# Editing an antibody against a Xanthomonas peptidoglycan-binding domain

The target, a peptidoglycan-binding domain-containing protein from Xanthomonas sp. MUS 060: MTAHPLEPGDRSVAVQSLQQHLQAIGATDHDGKAIRDDKHYGPRTQQAVENFQRWAGREPTGIADPGTLEALQTHAQFAARQKTQDLATDRPPFGRPS

The starting antibody Fv, numbered sequentially along its heavy (H:) and light (L:) chains: VH: EVKLEESGGGLVQAGGSMKLSCVASGFTFSYYFMNWVRQSPEKGLEWVAEIRSKLLNYATHYAESVKGRFSISRDDSRSTVYLQMNNLRAEDTGIYYCTRGPYYPNSGRFYWGQGTSVTVSS VL: DIVLTQSPASLAVSPGQRATISCRPSESLSKSGRLGFNWFQQKPGQPPKLLIYAASKLESGVPARFTGSGSGTDFSLNIHPMEEDDIAMYFCQQKNYYSWTFGGGTKLEIK

The predicted pose of the binder on its target:
């Protein structure tokens, strides 16, 4: 990965990797819709990056700077591990089985 | 099964102090933000404090009504979150719930404990 | 701080009919603010339980008769068909970046 930021308008495999990390943490656009990994840094990808940055206590620029990319990769790794554990042990919050 | 069990409530005089505990089980505690929310007939549900996960450096946030008087902390080795309450006031009376939110915002799996009752007498 | 105004405070609905609960934030919520908008159910003697998150997404295990909708300053929880098991208090909540606010609650009963 280069040290260069990814930003709105970019089209690349690096953008696809960013989108896959956003998908792994369940990040969405501002309408709550899942983003696609279509290699296009469009408005939905920008909104998901802003949402991640705000959540992570970073300036919500919507630009995937190197620090944002590193933080996102780290959180995606934990999220993947946590989802696997939750599927094995977790239960719905309502008390009645369906 | 996710379980959250609060304890440490009771009767306390105004100006006094009290420490609440919440023991968690059924999930990897260190990955989650933890919150305290209180409920009273007069004010309804009121968020009190948040402590973030280890990955977010255990950052803390407080409702303005308790800032400077309450302190949230956690011990990940004991899967326990605490609320230290100082200089208690009558308006702090209520049922205090421990909550576990999602790992990332905008997902479900929002859990509450059964609550512990705090009564502040004048 | 954003104030959430719920209406009505109390509602009685006949079985099989539609119940609608309104929640109005004091300021218009952005699309990102809408993602932090939730609905909770609380039965007597129990803690609240999550029903709807991100304004309209149904929590796992919640019956499909619960529907959340809305944006900006006008949010609603709809229950159709109304069942006896739905007798409870209902609260809206807005979860901001650091803070949470709750509506005053709506008591839902069978008519």
């Amino acid at each position: 990965m280069t040290a260069h930021p990814l930003e709105p308008g970019d089209r690349s495999v690096a953008v696809q990797s960013l989108q896959q990390h956003l998908q792994a943490i369940g990040a969405t656009d501002h309408d709550g819709k899942a983003i696609r990994d279509d290699k296009h840094y469009g408005p939905r990808t920008q909104q998901a990056v802003e949402n991640f940055q705000r959540w992570a206590g970073r300036e919500p620029t919507g630009i995937a700077d190197p620090g944002t990319l590193e933080a996102l990769q780290t959180h995606a790794q934990f999220a993947a591990r946590q989802k696997t554990q939750d599927l094995a042990t977790d239960r719905p919050p309502f008390g009645r089985p369906s | 099964e996710v379980k959250l069990e609060e304890s440490g409530g009771g009767l306390v005089q105004a100006g006094g102090s009290m420490k609440l505990s919440c023991v968690a089980s059924g999930f990897t505690f260190s990955y989650y933000f933890m919150n305290w929310v209180r409920q009273s007939p007069e004010k309804g549900l009121e968020w009190v404090a948040e402590i973030r996960s280890k990955l977010l450096n255990y950052a803390t946030h407080y409702a303005e009504s308790v800032k400077g008087r309450f302190s949230i902390s956690r011990d990940d080795s004991r899967s326990t979150v605490y609320l230290q309450m100082n200089n208690l006031r009558a308006e702090d009376t209520g049922i205090y719930y421990c909550t576990r939110g999602p790992y990332y915002p905008n997902s479900g799996r929002f859990y509450w404990g059964q609550g512990t009752s705090v009564t502040v007498s004048s | 701080d954003i104030v959430l105004t719920q209406s009505p405070a109390s509602l009685a609905v006949s079985p099989g009919q539609r119940a609608t609960i309104s929640c109005r934030p004091s300021e218009s919520l952005s699309k990102s603010g809408r993602l932090g908008f939730n609905w909770f159910q609380q039965k007597p003697g129990q803690p609240p339980k999550l029903l709807i998150y991100a304004a309209s997404k149904l929590e796992s295990g919640v019956p499909a008769r619960f529907t959340g909708s809305g944006s900006g300053t006008d949010f609603s929880l709809n229950i159709h068909p109304m069942e006896e098991d739905d007798i409870a208090m209902y609260f809206c909540q807005q979860k901001n970046y650091y803070s949470w606010t709750f509506g005053g609650g709506t008591k839902l009963e069978i008519k």

Every structure and binding outcome here comes from computational prediction, not measurement.

## Design 1: H:Leu56→Phe

Once H:Leu56→Phe is in the sequence, predicted affinity is much higher. In CDR-H2, leucine packs only against target Trp55, whereas phenylalanine also reaches Ala56 and His75. The broader ring probably fills this patch better. Elsewhere, H:Tyr32 and H:Arg52 lose hydrogen bonds and L:Ser30 gains one. This becomes the running best.

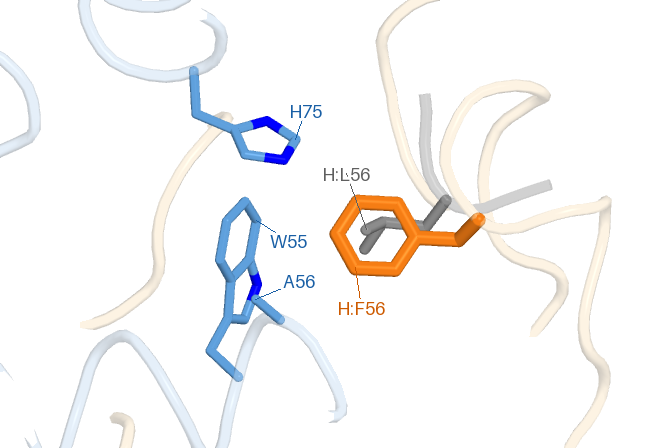
H:Leu56→Phe beside target Trp55, Ala56 and His75, with the old side chain gray, the new one orange and the target's residues blue. Dashes in these pictures mark polar contacts in a single prediction; the discussion ignores those that don't recur across predictions.

## Design 2: H:Tyr31→Asp

Relative to the running best, H:Tyr31→Asp is predicted to disfavor complex formation. This CDR-H1 tyrosine lies against target Phe78 and Gln82 and hydrogen-bonds to Arg81. Aspartate offers only a backbone hydrogen bond to Gln82, and its charge apparently cannot replace the ring's packing. Tyrosine stays.

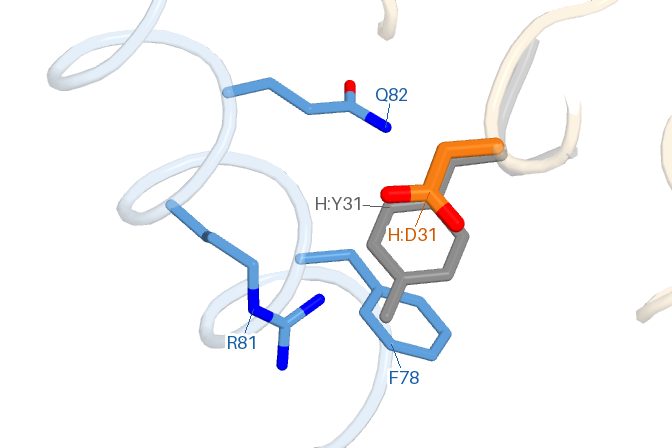
H:Tyr31→Asp with target Phe78, Arg81 and Gln82.

## Design 3: H:Tyr111→Trp

Introducing H:Tyr111→Trp sharply lowers predicted affinity. The CDR-H3 tyrosine hydrogen-bonds to target Asp90, which tryptophan only grazes. The binder shifts, and L:Tyr97 leaves target Trp55. The missing hydroxyl and added bulk may both matter, despite new contacts elsewhere. The edit is dropped.

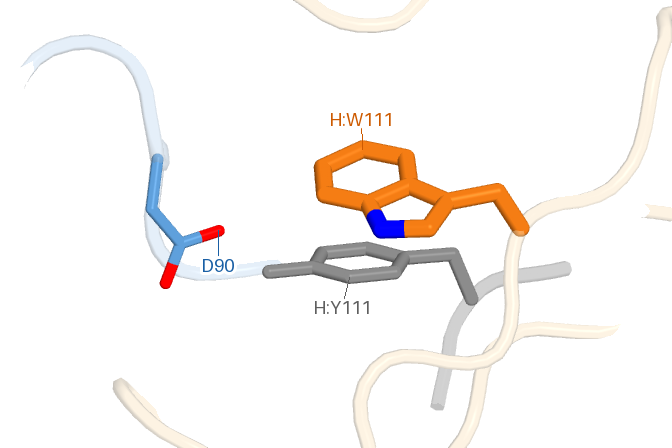
H:Tyr111→Trp near target Asp90.

## Design 4: H:Tyr104→Glu

The model gives H:Tyr104→Glu severely impaired binding. This CDR-H3 tyrosine nestles among target Ile25, Gly26, Ala27, Phe52 and Trp55, hydrogen-bonding to the Phe52 backbone. With glutamate, no reliable complex emerges, plausibly because a charge suits this largely nonpolar pocket poorly. Tyrosine stays.

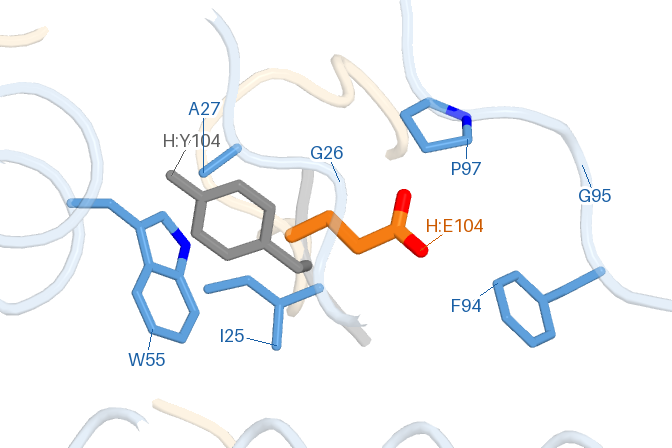
H:Tyr104→Glu with target residues including Ile25, Gly26, Ala27 and Trp55.

## Design 5: H:Arg52→Tyr

In the H:Arg52→Tyr variant, the binder's predicted hold is far weaker. The CDR-H2 arginine only brushes target Trp55 in the running best, yet tyrosine leaves the binder's placement uncertain. So slight a contact does not explain the loss. Arginine is kept.

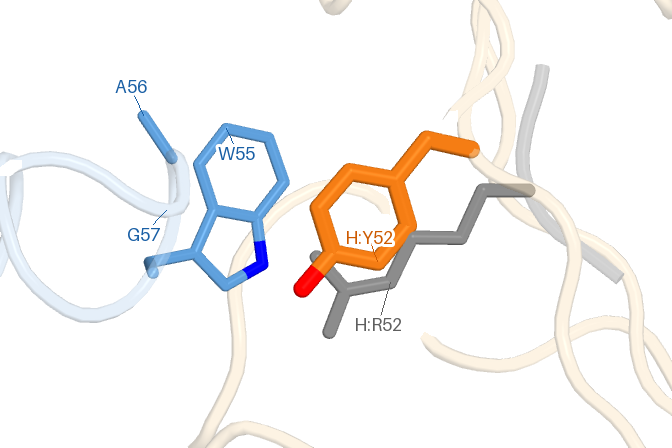
H:Arg52→Tyr near target Trp55, Ala56 and Gly57.

## Design 6: H:Phe56→Tyr

When introduced into this binder, H:Phe56→Tyr is expected to impair binding greatly. Phenylalanine sits against target Trp55, Ala56 and His75, while tyrosine yields no dependable pose. The only addition is a hydroxyl, which may lack room or a hydrogen-bond partner. Phenylalanine stays.

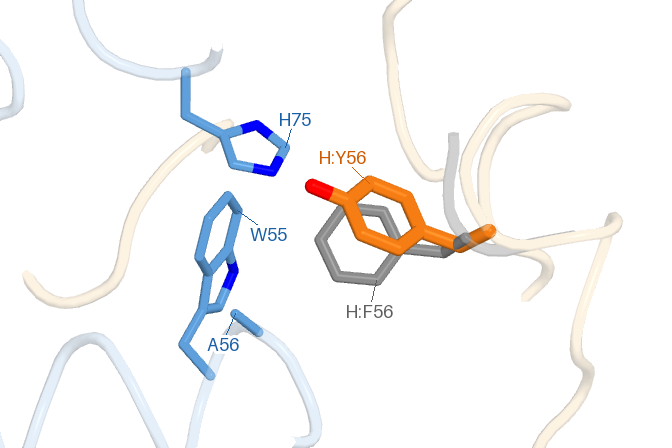
H:Phe56→Tyr laid onto the earlier design's pose, with target Trp55, Ala56 and His75.

## Design 7: H:Phe27→Tyr

With H:Phe27→Tyr in place, predicted affinity is about the same. This CDR-H1 phenylalanine scarcely reaches target Asp86, and tyrosine makes no lasting target contact. A hydroxyl seems tolerable at the interface's edge, but the running best is unchanged.

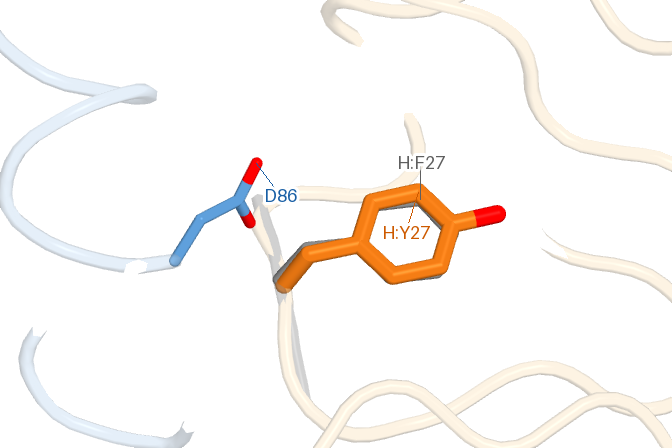
H:Phe27→Tyr near target Asp86.

## Design 8: H:Arg109→Leu

Compared with the running best, H:Arg109→Leu seems to disfavor the modelled complex strongly. The CDR-H3 arginine packs against target Asp90 and forms a salt bridge with it. Leucine gives no trustworthy pose, suggesting that this acidic stretch needs a positive partner. Arginine stays.

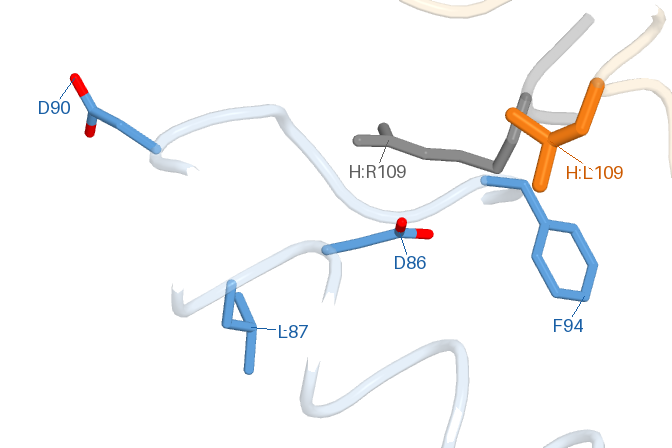
H:Arg109→Leu with target Asp86, Leu87, Asp90 and Phe94.

## Design 9: H:Tyr104→Lys

Introducing H:Tyr104→Lys lowers predicted affinity steeply. The ring that fills the pocket between target Ile25 and Trp55 is gone, and the model cannot settle on a complex. Positive charge fares like negative, so the pocket probably wants an uncharged ring. The edit is discarded.

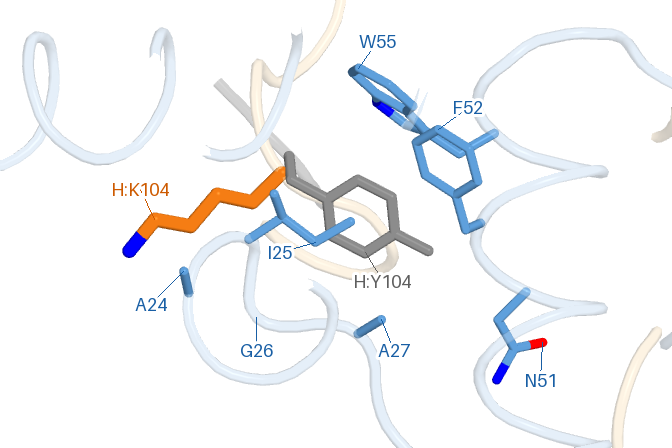
H:Tyr104→Lys with target residues including Ile25, Phe52 and Trp55.

## Design 10: H:Ser107→Gln

The model's verdict on H:Ser107→Gln is improved binding. In CDR-H3, serine hardly meets target Ile25. As the pose shifts, glutamine packs against Gly26 and hydrogen-bonds to its backbone. The longer side chain likely brings an amide within reach of this target loop. The edit joins H:Phe56 in the running best.

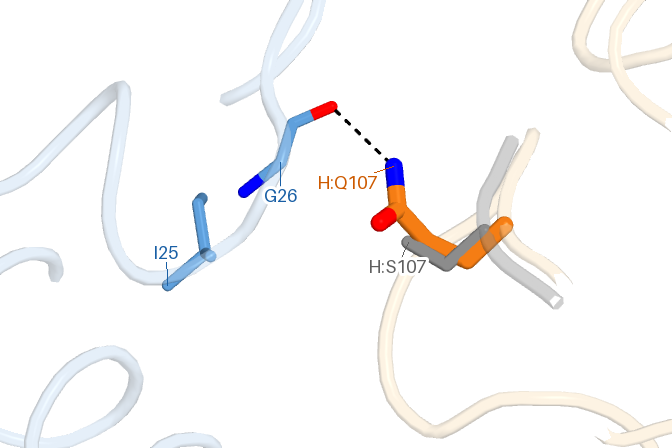
H:Ser107→Gln beside target Ile25 and Gly26.

## Design 11: H:Ser53→Asn

In the H:Ser53→Asn variant, the predicted hold on the target is weaker. This CDR-H2 serine has no consistent target contact, and asparagine merely skims Phe78. Hydrogen bonds appear around CDR-H1, but H:Tyr103, H:Arg109 and L:Tyr97 lose packing on target His75, Asp86 and Trp55, respectively. The harm may be indirect. Serine stays.

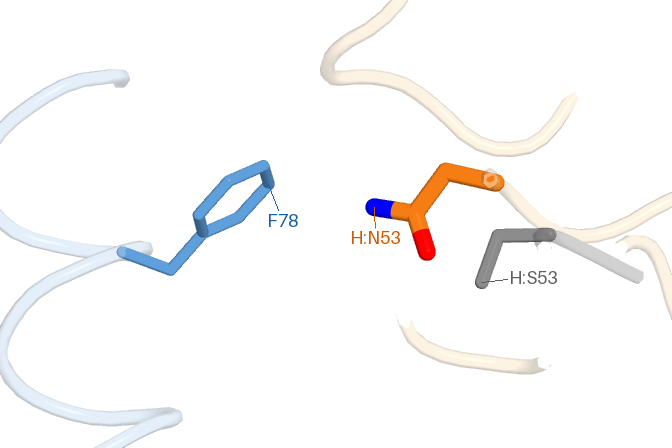
H:Ser53→Asn near target Phe78.

## Design 12: H:Phe27→Leu

In this binder, H:Phe27→Leu greatly impairs predicted binding. Phenylalanine now just grazes target Gln82, and leucine has no stable contact. The pose moves, and H:Gln107 loses its bond to target Gly26. Since tyrosine is tolerated, an aromatic ring here may support CDR-H1 from within. Phenylalanine is retained.

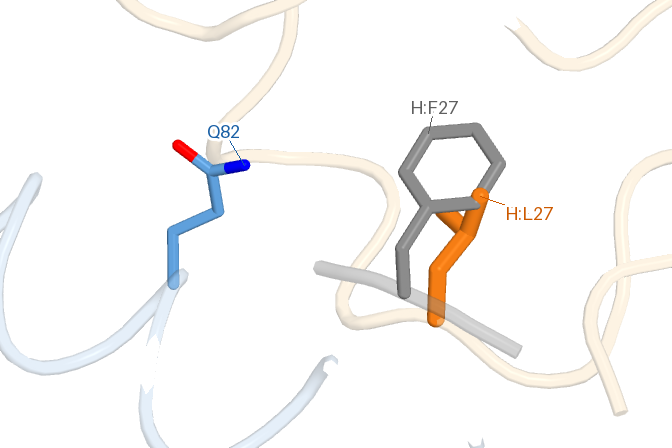
H:Phe27→Leu near target Gln82.

## Design 13: L:Tyr97→Trp

Once L:Tyr97→Trp is made, expected affinity is essentially unchanged. Both rings pack against target Arg54 and Trp55 from CDR-L3, and tryptophan also reaches Asn51. An extra contact need not bring a benefit. The running best keeps tyrosine.

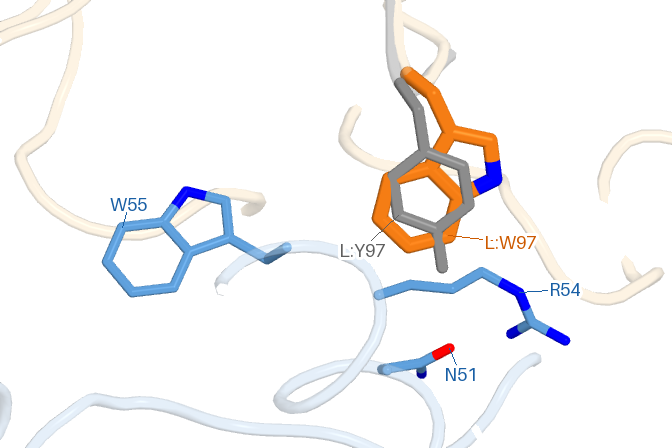
L:Tyr97→Trp with target Asn51, Arg54 and Trp55.

## Design 14: H:Tyr104→Asp

Relative to the running best, H:Tyr104→Asp is predicted to disfavor complex formation heavily. Tyrosine's pocket packing and bond to the target Phe52 backbone give way to an unresolved pose. Short and charged, aspartate probably can neither fill the pocket nor tolerate burial. Tyrosine stays.

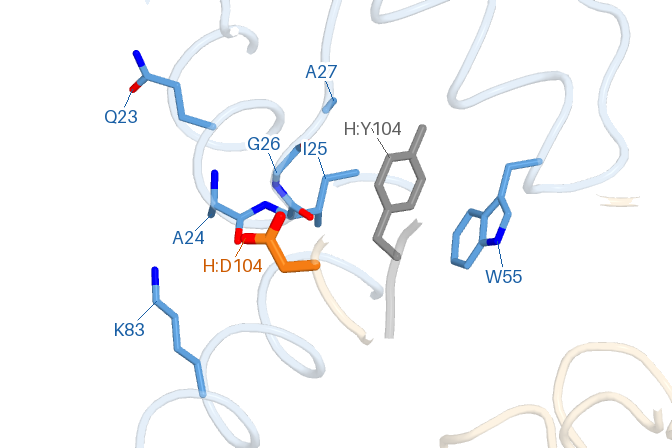
H:Tyr104→Asp laid onto the earlier design's pose, with target residues including Ile25, Gly26, Ala27 and Trp55.

## Design 15: H:Tyr103→Leu

Introducing H:Tyr103→Leu raises predicted affinity. This CDR-H3 tyrosine hydrogen-bonds to target His75 and packs against His75, Phe78 and Ala79. Leucine gives up Phe78, keeps the other packing and bonds to His75 through its own backbone.

The binder resettles: H:Arg52 bonds to the target Trp55 backbone, H:Leu55 meets Thr74 and H:Arg109 forms a salt bridge with Asp86, although H:Tyr104 and H:Gln107 lose interactions with Gly26. The smaller side chain may seat better against the helix. This is the new running best.

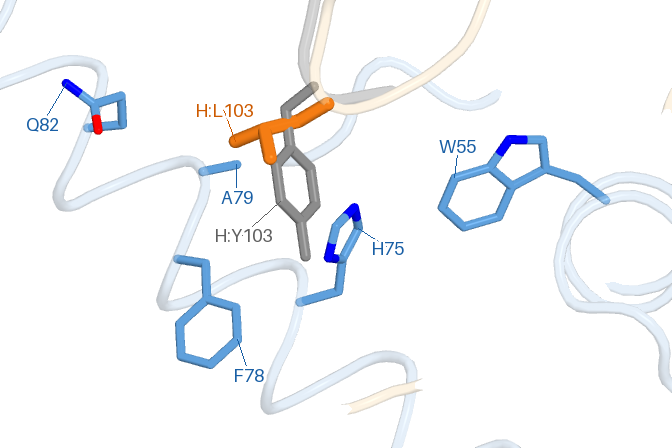
H:Tyr103→Leu with target residues including His75, Phe78 and Ala79.

## Design 16: H:Leu103→Ala

For H:Leu103→Ala, the model reports badly impaired binding. Alanine keeps the backbone bond to target His75 but loses the packing on His75 and Ala79. Contacts from CDR-H1 to target Arg81, Gln82 and Gln85 also lapse. A methyl group is probably too small, and leucine stays.

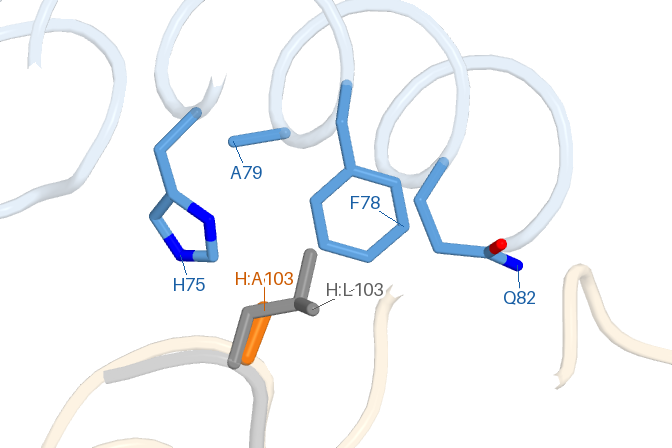
H:Leu103→Ala with target His75, Phe78, Ala79 and Gln82.

## Design 17: H:Leu103→Phe

In the H:Leu103→Phe variant, the modelled hold is much weaker. Phenylalanine keeps leucine's contacts and adds target Phe78, but the binder shifts, with H:Phe56 leaving target His75 and L:Tyr97 leaving Trp55. Both rings tried here trail leucine, suggesting that their bulk compromises the fit elsewhere. The edit is dropped.

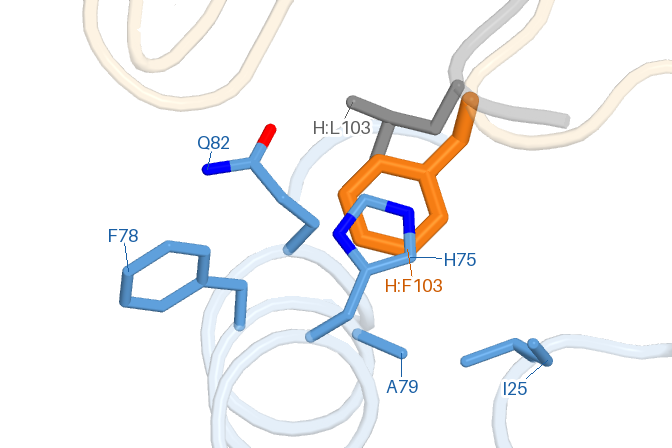
H:Leu103→Phe with target residues including His75, Phe78 and Ala79.

## Design 18: H:Arg52→Tyr

When introduced into the present running best, H:Arg52→Tyr markedly impairs predicted binding, as in design 5. Arginine's hydrogen bond to the target Trp55 backbone gives way to packing on Ala56. Despite gains elsewhere, H:Phe56 leaves target His75 and H:Tyr104 loses its bond to Phe52. A rigid ring may disturb neighboring side chains in both backgrounds. Arginine stays.

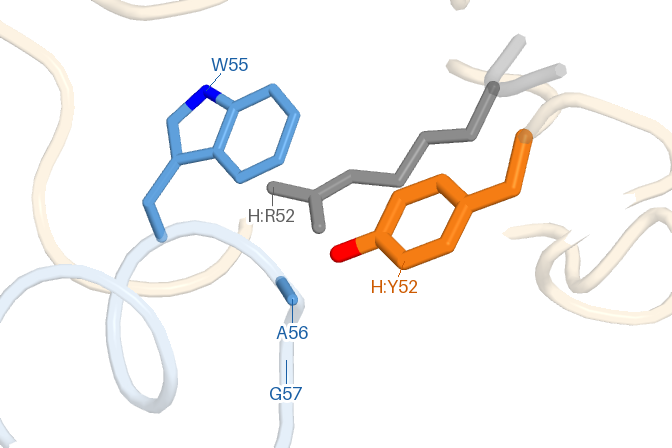
H:Arg52→Tyr beside target Trp55, Ala56 and Gly57.

## The best design

Design 15 is the best overall, carrying H:Leu56→Phe, H:Ser107→Gln and H:Tyr103→Leu. It is predicted to bind far better than the start, with a confidently modelled interface.

Its sequence: VH: EVKLEESGGGLVQAGGSMKLSCVASGFTFSYYFMNWVRQSPEKGLEWVAEIRSKLFNYATHYAESVKGRFSISRDDSRSTVYLQMNNLRAEDTGIYYCTRGPLYPNQGRFYWGQGTSVTVSS VL: DIVLTQSPASLAVSPGQRATISCRPSESLSKSGRLGFNWFQQKPGQPPKLLIYAASKLESGVPARFTGSGSGTDFSLNIHPMEEDDIAMYFCQQKNYYSWTFGGGTKLEIK

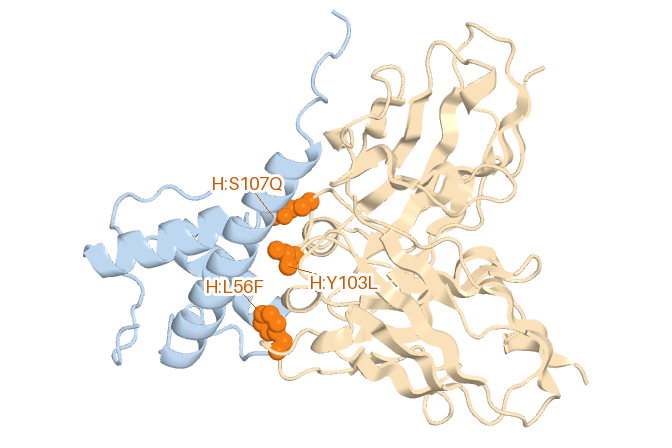
The whole final complex, with the target pale blue, the binder pale orange and the side chains that differ from the start as orange spheres.

## What this target wants

The predictions favor surrounding target Trp55 with rings: H:Phe33, H:Phe56, H:Tyr104, H:Pro105 and L:Tyr97 all pack against it. H:56 does best as phenylalanine, while L:97 accepts tyrosine or tryptophan. H:104 favors tyrosine, which fills a nonpolar pocket and bonds to the target Phe52 backbone.

Along the target helix bearing His75, Phe78 and Ala79, the predictions favor a medium aliphatic side chain at H:103 and tyrosine at H:31. Polar partners complete the interface: H:Arg109 and H:Tyr111 for the acidic Asp86–Asp90 stretch, H:Arg52 for the Trp55 backbone, and H:Gln107 for the backbone around Gly26, where it finally bonds to Ile25.

The models argue against charge at H:104, aspartate at H:31, tyrosine at H:52 or H:56, alanine or a ring at H:103, leucine at H:109 and tryptophan at H:111. Even positions with little target contact deserve care: the predictions favor keeping H:27 aromatic and H:53 as serine.